Fitting a nanobody to a CheY-like receiver domain

How does a binder cover a surface where greasy leucine, isoleucine and methionine side chains lie among positively charged lysines and arginines? That is the problem posed by this largely helical site on a CheY chemotaxis protein, or CheY-like receiver domain, from Flavobacteriaceae.

The target sequence: MTETTICIIDDDKIYQSLTKKMLLRFHENSNILQFMNGKEALEYFRSKIYQNEHLPRIVLLDINMPVMDGWEFLGKLEELETDFKSIKIHIVSSSIAIADMEKAKGNHNIASYITKPIRLDIIKNLFS

The starting nanobody: EVQLVESGGGLVQAGGSLRLSCVASGIDLSDSVLAWYRQPPGNERDWVATIFEEETLYADSVKGRFTVSRDNAKNTLYLQMNSLEPEDTATYYCWDDFKGIWGQGTLVTVSS

Structure prediction before any mutation:
């Protein structure tokens, strides 16, 4: 049985816990990686890419985070790897700013823009 | 048969408090993701608060003023709203995320 690795990048501890619990409810064998900011997440991805190791299949990426925000993380990740076909990156944000939504729409590496809080029907669709 | 019924809305002056209730029938609210949403007049429905197990999450606009809770024995979800502002005027809906069910809404009007 192949485990799916899902990465949650969000500085909100309660949101991290809630999202993990909801994900495991549907895919109890999923491997959940959690990072509190973009810098920690980028260090992980940089190491995996350098070592030619498996990357998470699904990334739930918050925009507004301290240290390194979600746009900065995505930009630096794109500098390391130009082909994200194995990774589904979803923006999950409380931001309803038109500029953020348009920026996500214009980036072909972003699978979707999800307004917080993430709902169960959205979680089900992450695995289809 | 299965329904969520909100109550407790009404007219209140700014700075006041209200407690909303959402009573479920035909379903069990325990072990579900429950939320409050609100729809200001002429606007889209906005998320307010979520409760799952022991964890609660709030929209920034209500953090510190609103408290979501539930009583599993009464199969009821609550929203305690304090320090109300005119911007809190809206129809408030409860939502059971696992069942995909909305309540009918209860109107809260905050006057200045």
């Amino acid at each position: 049985m192949t485990e799916t690795t899902i990465c949650i990048i969000d500085d909100d501890k309660i949101y991290q816990s809630l999202t993990k619990k909801m994900l495991l409810r549907f895919h109890e064998n999923s491997n959940i990686l959690q990072f509190m900011n973009g810098k920690e997440a980028l260090e992980y991805f940089r190491s995996k890419i350098y070592q030619n190791e498996h990357l998470p299949r699904i990334v739930l990426l918050d925009i507004n985070m301290p240290v390194m925000d979600g746009w900065e993380f995505l930009g630096k990740l794109e500098e390391l790897e130009t082909d994200f076909k194995s990774i589904k990156i979803h923006i999950v944000s409380s931001s309803i700013a038109i500029a953020d939504m348009e920026k996500a729409k214009g980036n072909h590496n972003i699978a979707s823009y999800i307004t917080k809080p993430i709902r169960l029907d959205i979680i089900k669709n992450l695995f289809s | 048969e299965v329904q969520l019924v909100e109550s407790g809305g009404g007219l209140v002056q700014a700075g006041g408090s209200l407690r909303l209730s959402c009573v479920a029938s035909g379903i069990d609210l325990s072990d579900s993701v429950l939320a409050w949403y609100r729809q200001p007049p002429g606007n889209e429905r906005d998320w307010v608060a979520t409760i799952f197990e022991e964890e609660t999450l709030y929209a920034d606009s209500v953090k510190g003023r609103f408290t979501v809770s539930r009583d599993n024995a009464k199969n009821t979800l609550y929203l305690q709203m304090n320090s109300l502002e005119p911007e809190d005027t809206a129809t408030y809906y409860c939502w059971d995320d696992f069942k995909g069910i909305w309540g009918q809404g209860t109107l809260v009007t905050v006057s200045s």

All structures and binding effects here are computed, not measured. Numbering runs sequentially along each chain, without an antibody scheme. Each trial mutates the reference, the best nanobody so far, and residues belong to the binder unless identified as the target's.

In CDR1, D31 forms a salt bridge with target R25, while F52 in CDR2 rests against target L18, K21 and M22. Is D31E with F52W a good idea or a bad one? A bad one: predicted binding drops. No reliable pose emerges. Both side chains grow, so crowding is a possible cause.

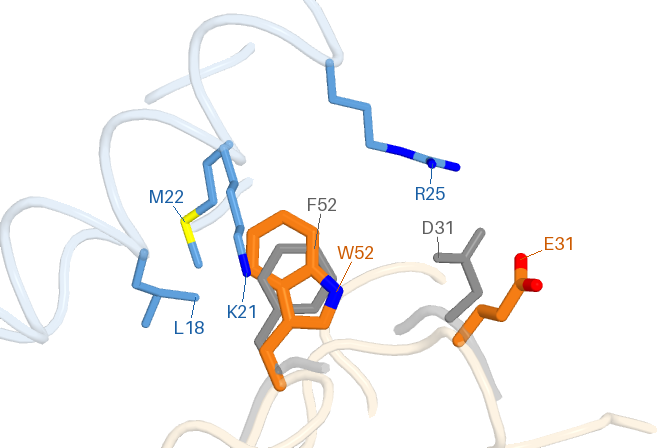
D31E and F52W beside target L18, K21, M22 and R25, with old side chains gray, new ones orange and target residues blue. The close-ups each come from a single predicted structure, whose polar contacts are dashed; a bond that most other predictions lack is treated as absent in the text.

D28 in CDR1 has no lasting contact, and F98 in CDR3 leans on target R25 and L120. Is D28T with F98D worth making? Not for binding, where little change is expected. T28 stays unengaged, while D98 keeps the contact with target L120 and pairs with the charge of target R25, perhaps making up for the lost ring.

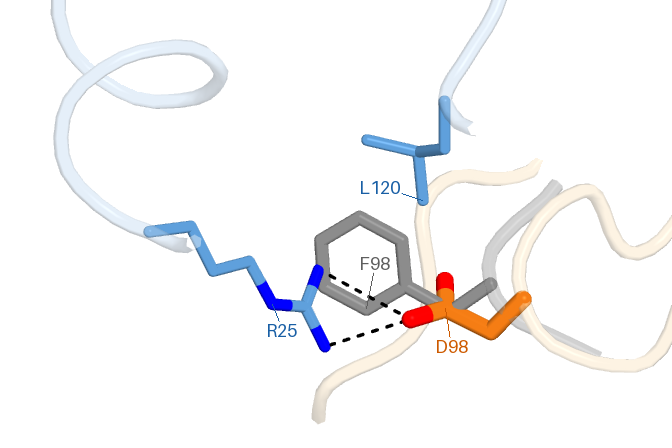
F98D beside target R25 and L120.

V33 in CDR1 touches target M22. D97 in CDR3 lies against target R119 and L120 and hydrogen-bonds to the latter's backbone. What happens with V33P and D97S? Predicted binding gets much weaker, with no dependable pose. Proline may distort its loop, or serine may fall short of the hydrogen bond.

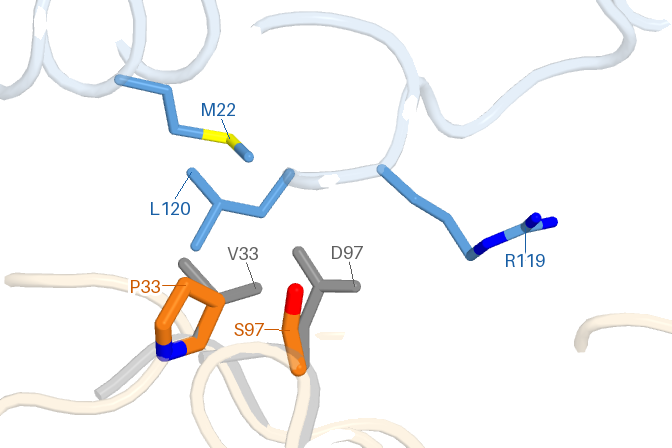
V33P and D97S, laid onto the reference pose, near target M22, R119 and L120.

E55 in CDR2 hydrogen-bonds to target S17 and the backbone of target L18, and forms a salt bridge with target K21. Does E55V hurt or help alongside F98D, which removes the ring from target R25 and L120? Neither, by prediction. V55 nestles against target L18 and K21, and D98 again pairs with target R25. Nonpolar contact may offset the lost polar bonds.

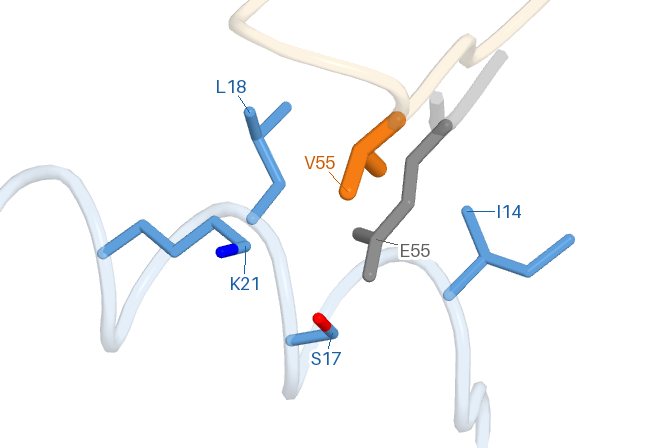
E55V among target I14, S17, L18 and K21.

The reference still has E55 by target K21 and F98 on target R25 and L120. Is E55V with F98S a good idea? No, modelled binding drops sharply, and the pose is uncertain. Only position 98 differs from the previous trial, suggesting that serine supplies neither the ring's surface nor aspartate's compensating charge.

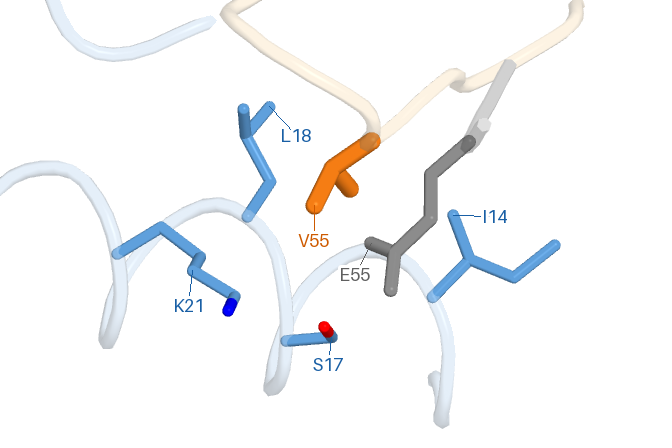
E55V with target I14, S17, L18 and K21.

Is it worth replacing those same two residues through E55V and F98E? Probably not, since binding is predicted to fall steeply. No convincing pose appears. Glutamate carries the charge that aspartate brings to this pairing, so its extra methylene may misplace the carboxylate.

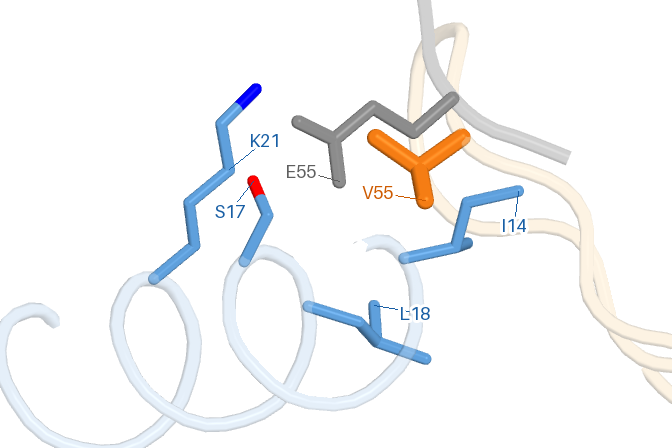
E55V facing target I14, S17, L18 and K21.

T56 in CDR2 only grazes target I14, and F98 still covers target R25 and L120. What happens with T56L and F98D? Predicted binding improves, and both mutations enter the reference. D98 forms its salt bridge with target R25, which F52 now also touches. Framework Y37 gains a hydrogen bond to target R119, and V33 trades target M22 for target L120. L56 still only grazes target I14, so its contacts do not explain why this pairing fares better than earlier ones with F98D.

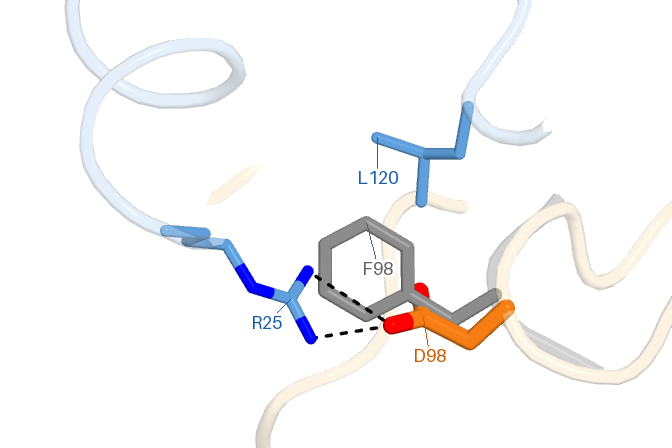
F98D next to target R25 and L120.

E54 in CDR2 pairs with target K21, as D98 does with target R25. Do E54Q and D98K hurt or help? They hurt predicted binding badly, leaving no reliable pose. Removing one negative charge and reversing another probably costs both salt bridges and adds repulsion.

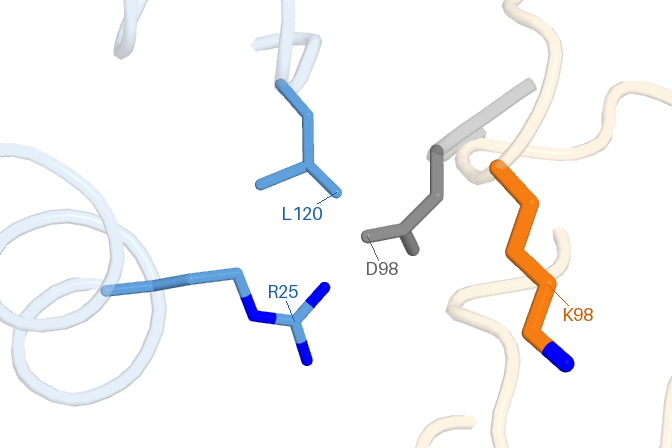
D98K beside target R25 and L120.

E55 contacts target S17, L18 and K21, while L56 brushes target I14. Is E55W with the reversion L56T a good idea or a bad one? A bad one, with a large computed loss of binding. The pose is unresolved. Tryptophan may be too bulky where glutamate and valine fit, though the reversion could contribute.

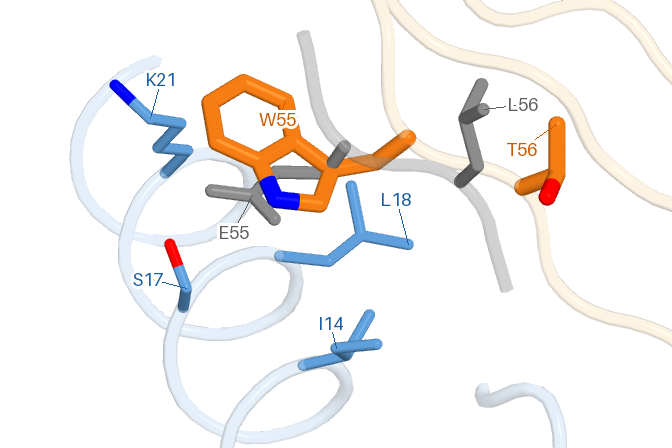
E55W and L56T near target I14, S17, L18 and K21.

L57 in CDR2 sits against target I14, Y15 and L18, and E55 retains its bonds to target S17 and K21. Are E55V and L57A worth making? Probably, yes: a gain in binding is predicted, and both join the reference. V55 lies against target L18 and K21, A57 just skims target I14 and L18, and T50 now reaches target L18. Smaller side chains may let CDR2 settle against the helix, but neither mutation can be credited alone.

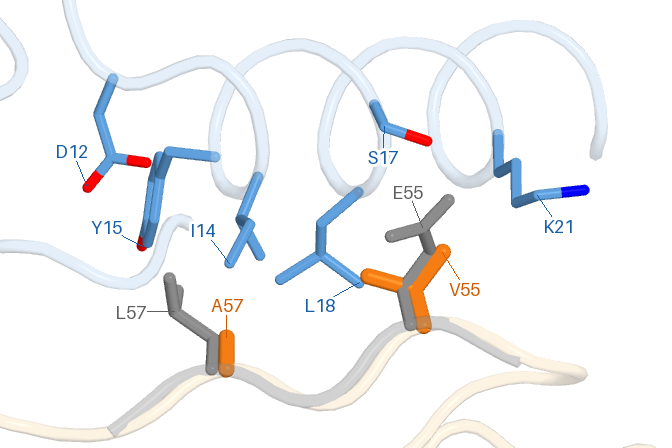
E55V and L57A among target I14, Y15, S17, L18 and K21.

Neither D28 nor CDR3's G100 touches the target consistently. What happens with D28K and G100E? Very little: modelled binding is roughly unchanged, and the reference stands. K28 finds no steady partner and E100 only brushes target D121, so both seem peripheral.

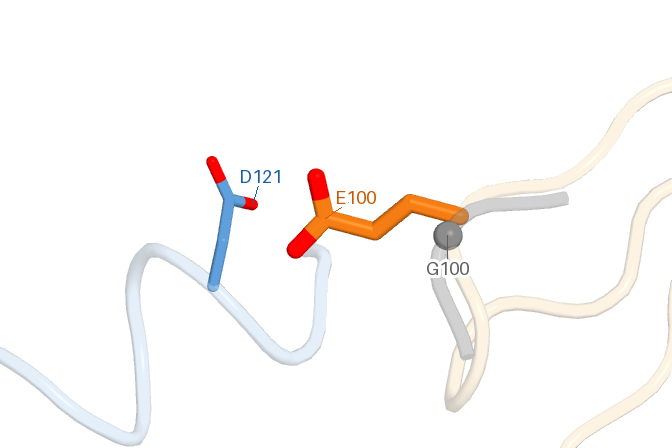
G100E near target D121.

F52 now spans target L18, K21, M22 and R25, and D97 holds the backbone of target L120. Do F52Y and D97S hurt or help? They hurt, and the expected loss is large. With no trustworthy pose, tyrosine's added hydroxyl remains a suspect, as does D97S, which also features in an earlier steep decline.

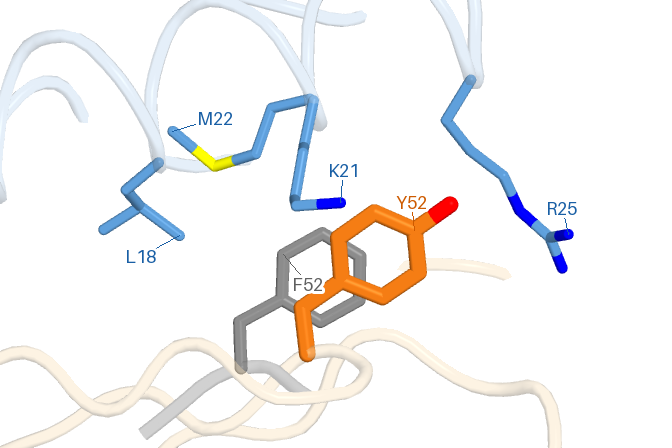
F52Y against target L18, K21, M22 and R25.

Next to F52 and its patch of target helix, E53 forms a salt bridge with target K21. Are F52G and E53N a good idea? No, predicted affinity plunges, and the binder has no clear placement. Losing the whole ring, the neighboring charge, or both is the likely cause.

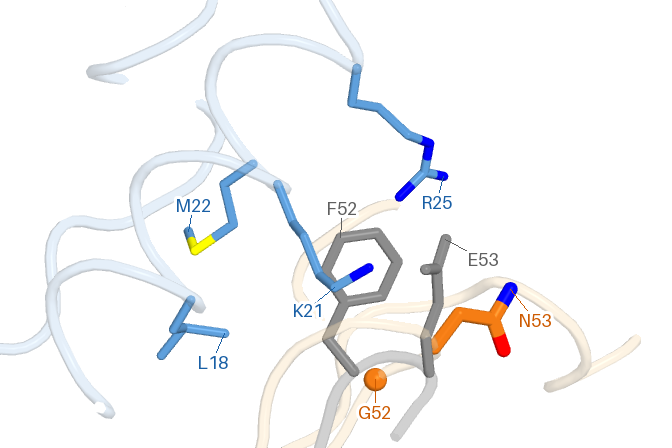
F52G and E53N, laid onto the reference pose, by target L18, K21, M22 and R25.

W95 in CDR3 rests on target R119, while F52 occupies its usual patch. Is F52W with W95S worth trying? Probably not, as binding is predicted to fall far. No reliable pose results. Both trials with F52W fare poorly, which fits a size limit, but serine also gives up the broad surface of W95.

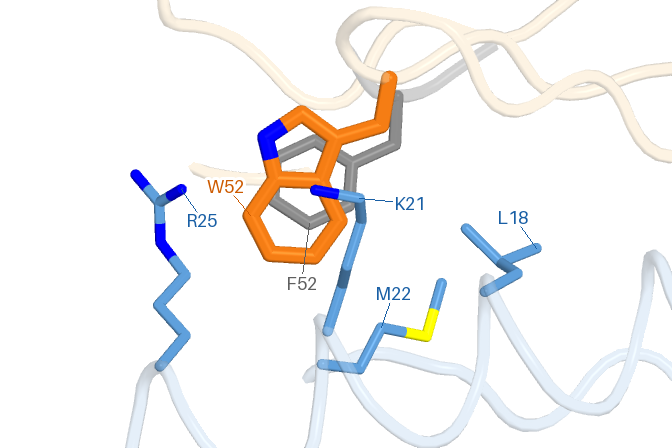
F52W beside target L18, K21, M22 and R25.

A57 lightly touches target I14 and L18, and D97 engages target R119 and L120. What happens with A57W and D97V? Computed binding gets far weaker, without a settled pose. Valine's side chain cannot hydrogen-bond, and tryptophan may overfill a space that accepts leucine or alanine.

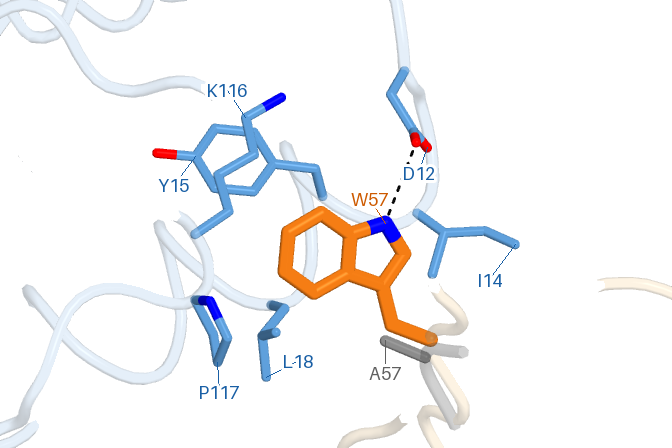
A57W among target D12, I14, Y15, L18, K116 and P117.

D31 now only grazes target R25, whereas D98 forms a salt bridge with it and touches target L120. Do D31Y and D98Q hurt or help? They hurt predicted binding severely, and the pose is again uncertain. Neutral glutamine presumably forfeits the salt bridge, though tyrosine's bulk may also matter.

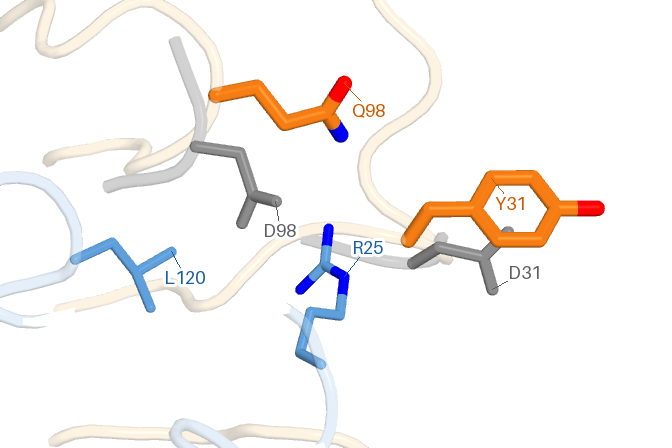
D31Y and D98Q, laid onto the reference pose, near target R25 and L120.

The best design overall carries E55V, T56L, L57A and F98D. It is predicted to bind far better than the starting nanobody, with moderate confidence in the modelled interface.

Its sequence: EVQLVESGGGLVQAGGSLRLSCVASGIDLSDSVLAWYRQPPGNERDWVATIFEEVLAYADSVKGRFTVSRDNAKNTLYLQMNSLEPEDTATYYCWDDDKGIWGQGTLVTVSS

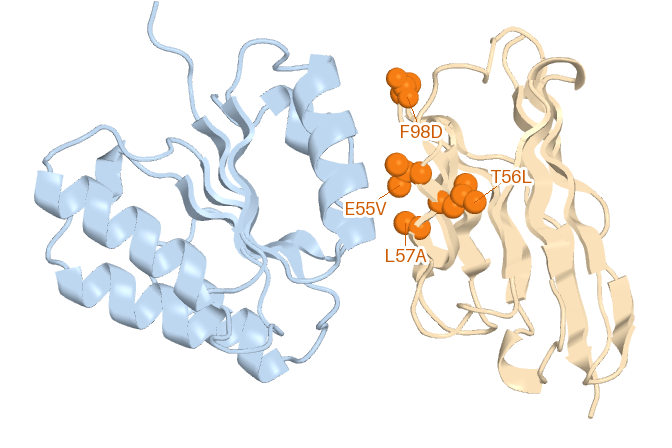
The final complex, with the target pale blue, the binder pale orange and side chains that differ from the start as orange spheres.

For this target, the predictions favor nonpolar contact bordered by acidic side chains. In CDR2, that means phenylalanine at 52 across target L18, K21, M22 and R25, glutamates at 53 and 54 for target K21, and compact V55 and A57 flanking L56. In CDR3, they favor W95 on target R119, aspartate at 97 for the backbone of target L120, and aspartate at 98 for target R25. V33, Y37, W47 and T50 add contacts with target L120, R119, P117 and L18, respectively.

The clearest predicted liabilities are serine and glutamate in place of aspartate at 98. Paired mutations argue more tentatively against replacing F52 or D97, putting tryptophan at 55 or 57, and neutralizing or reversing the charges that face target K21 and R25.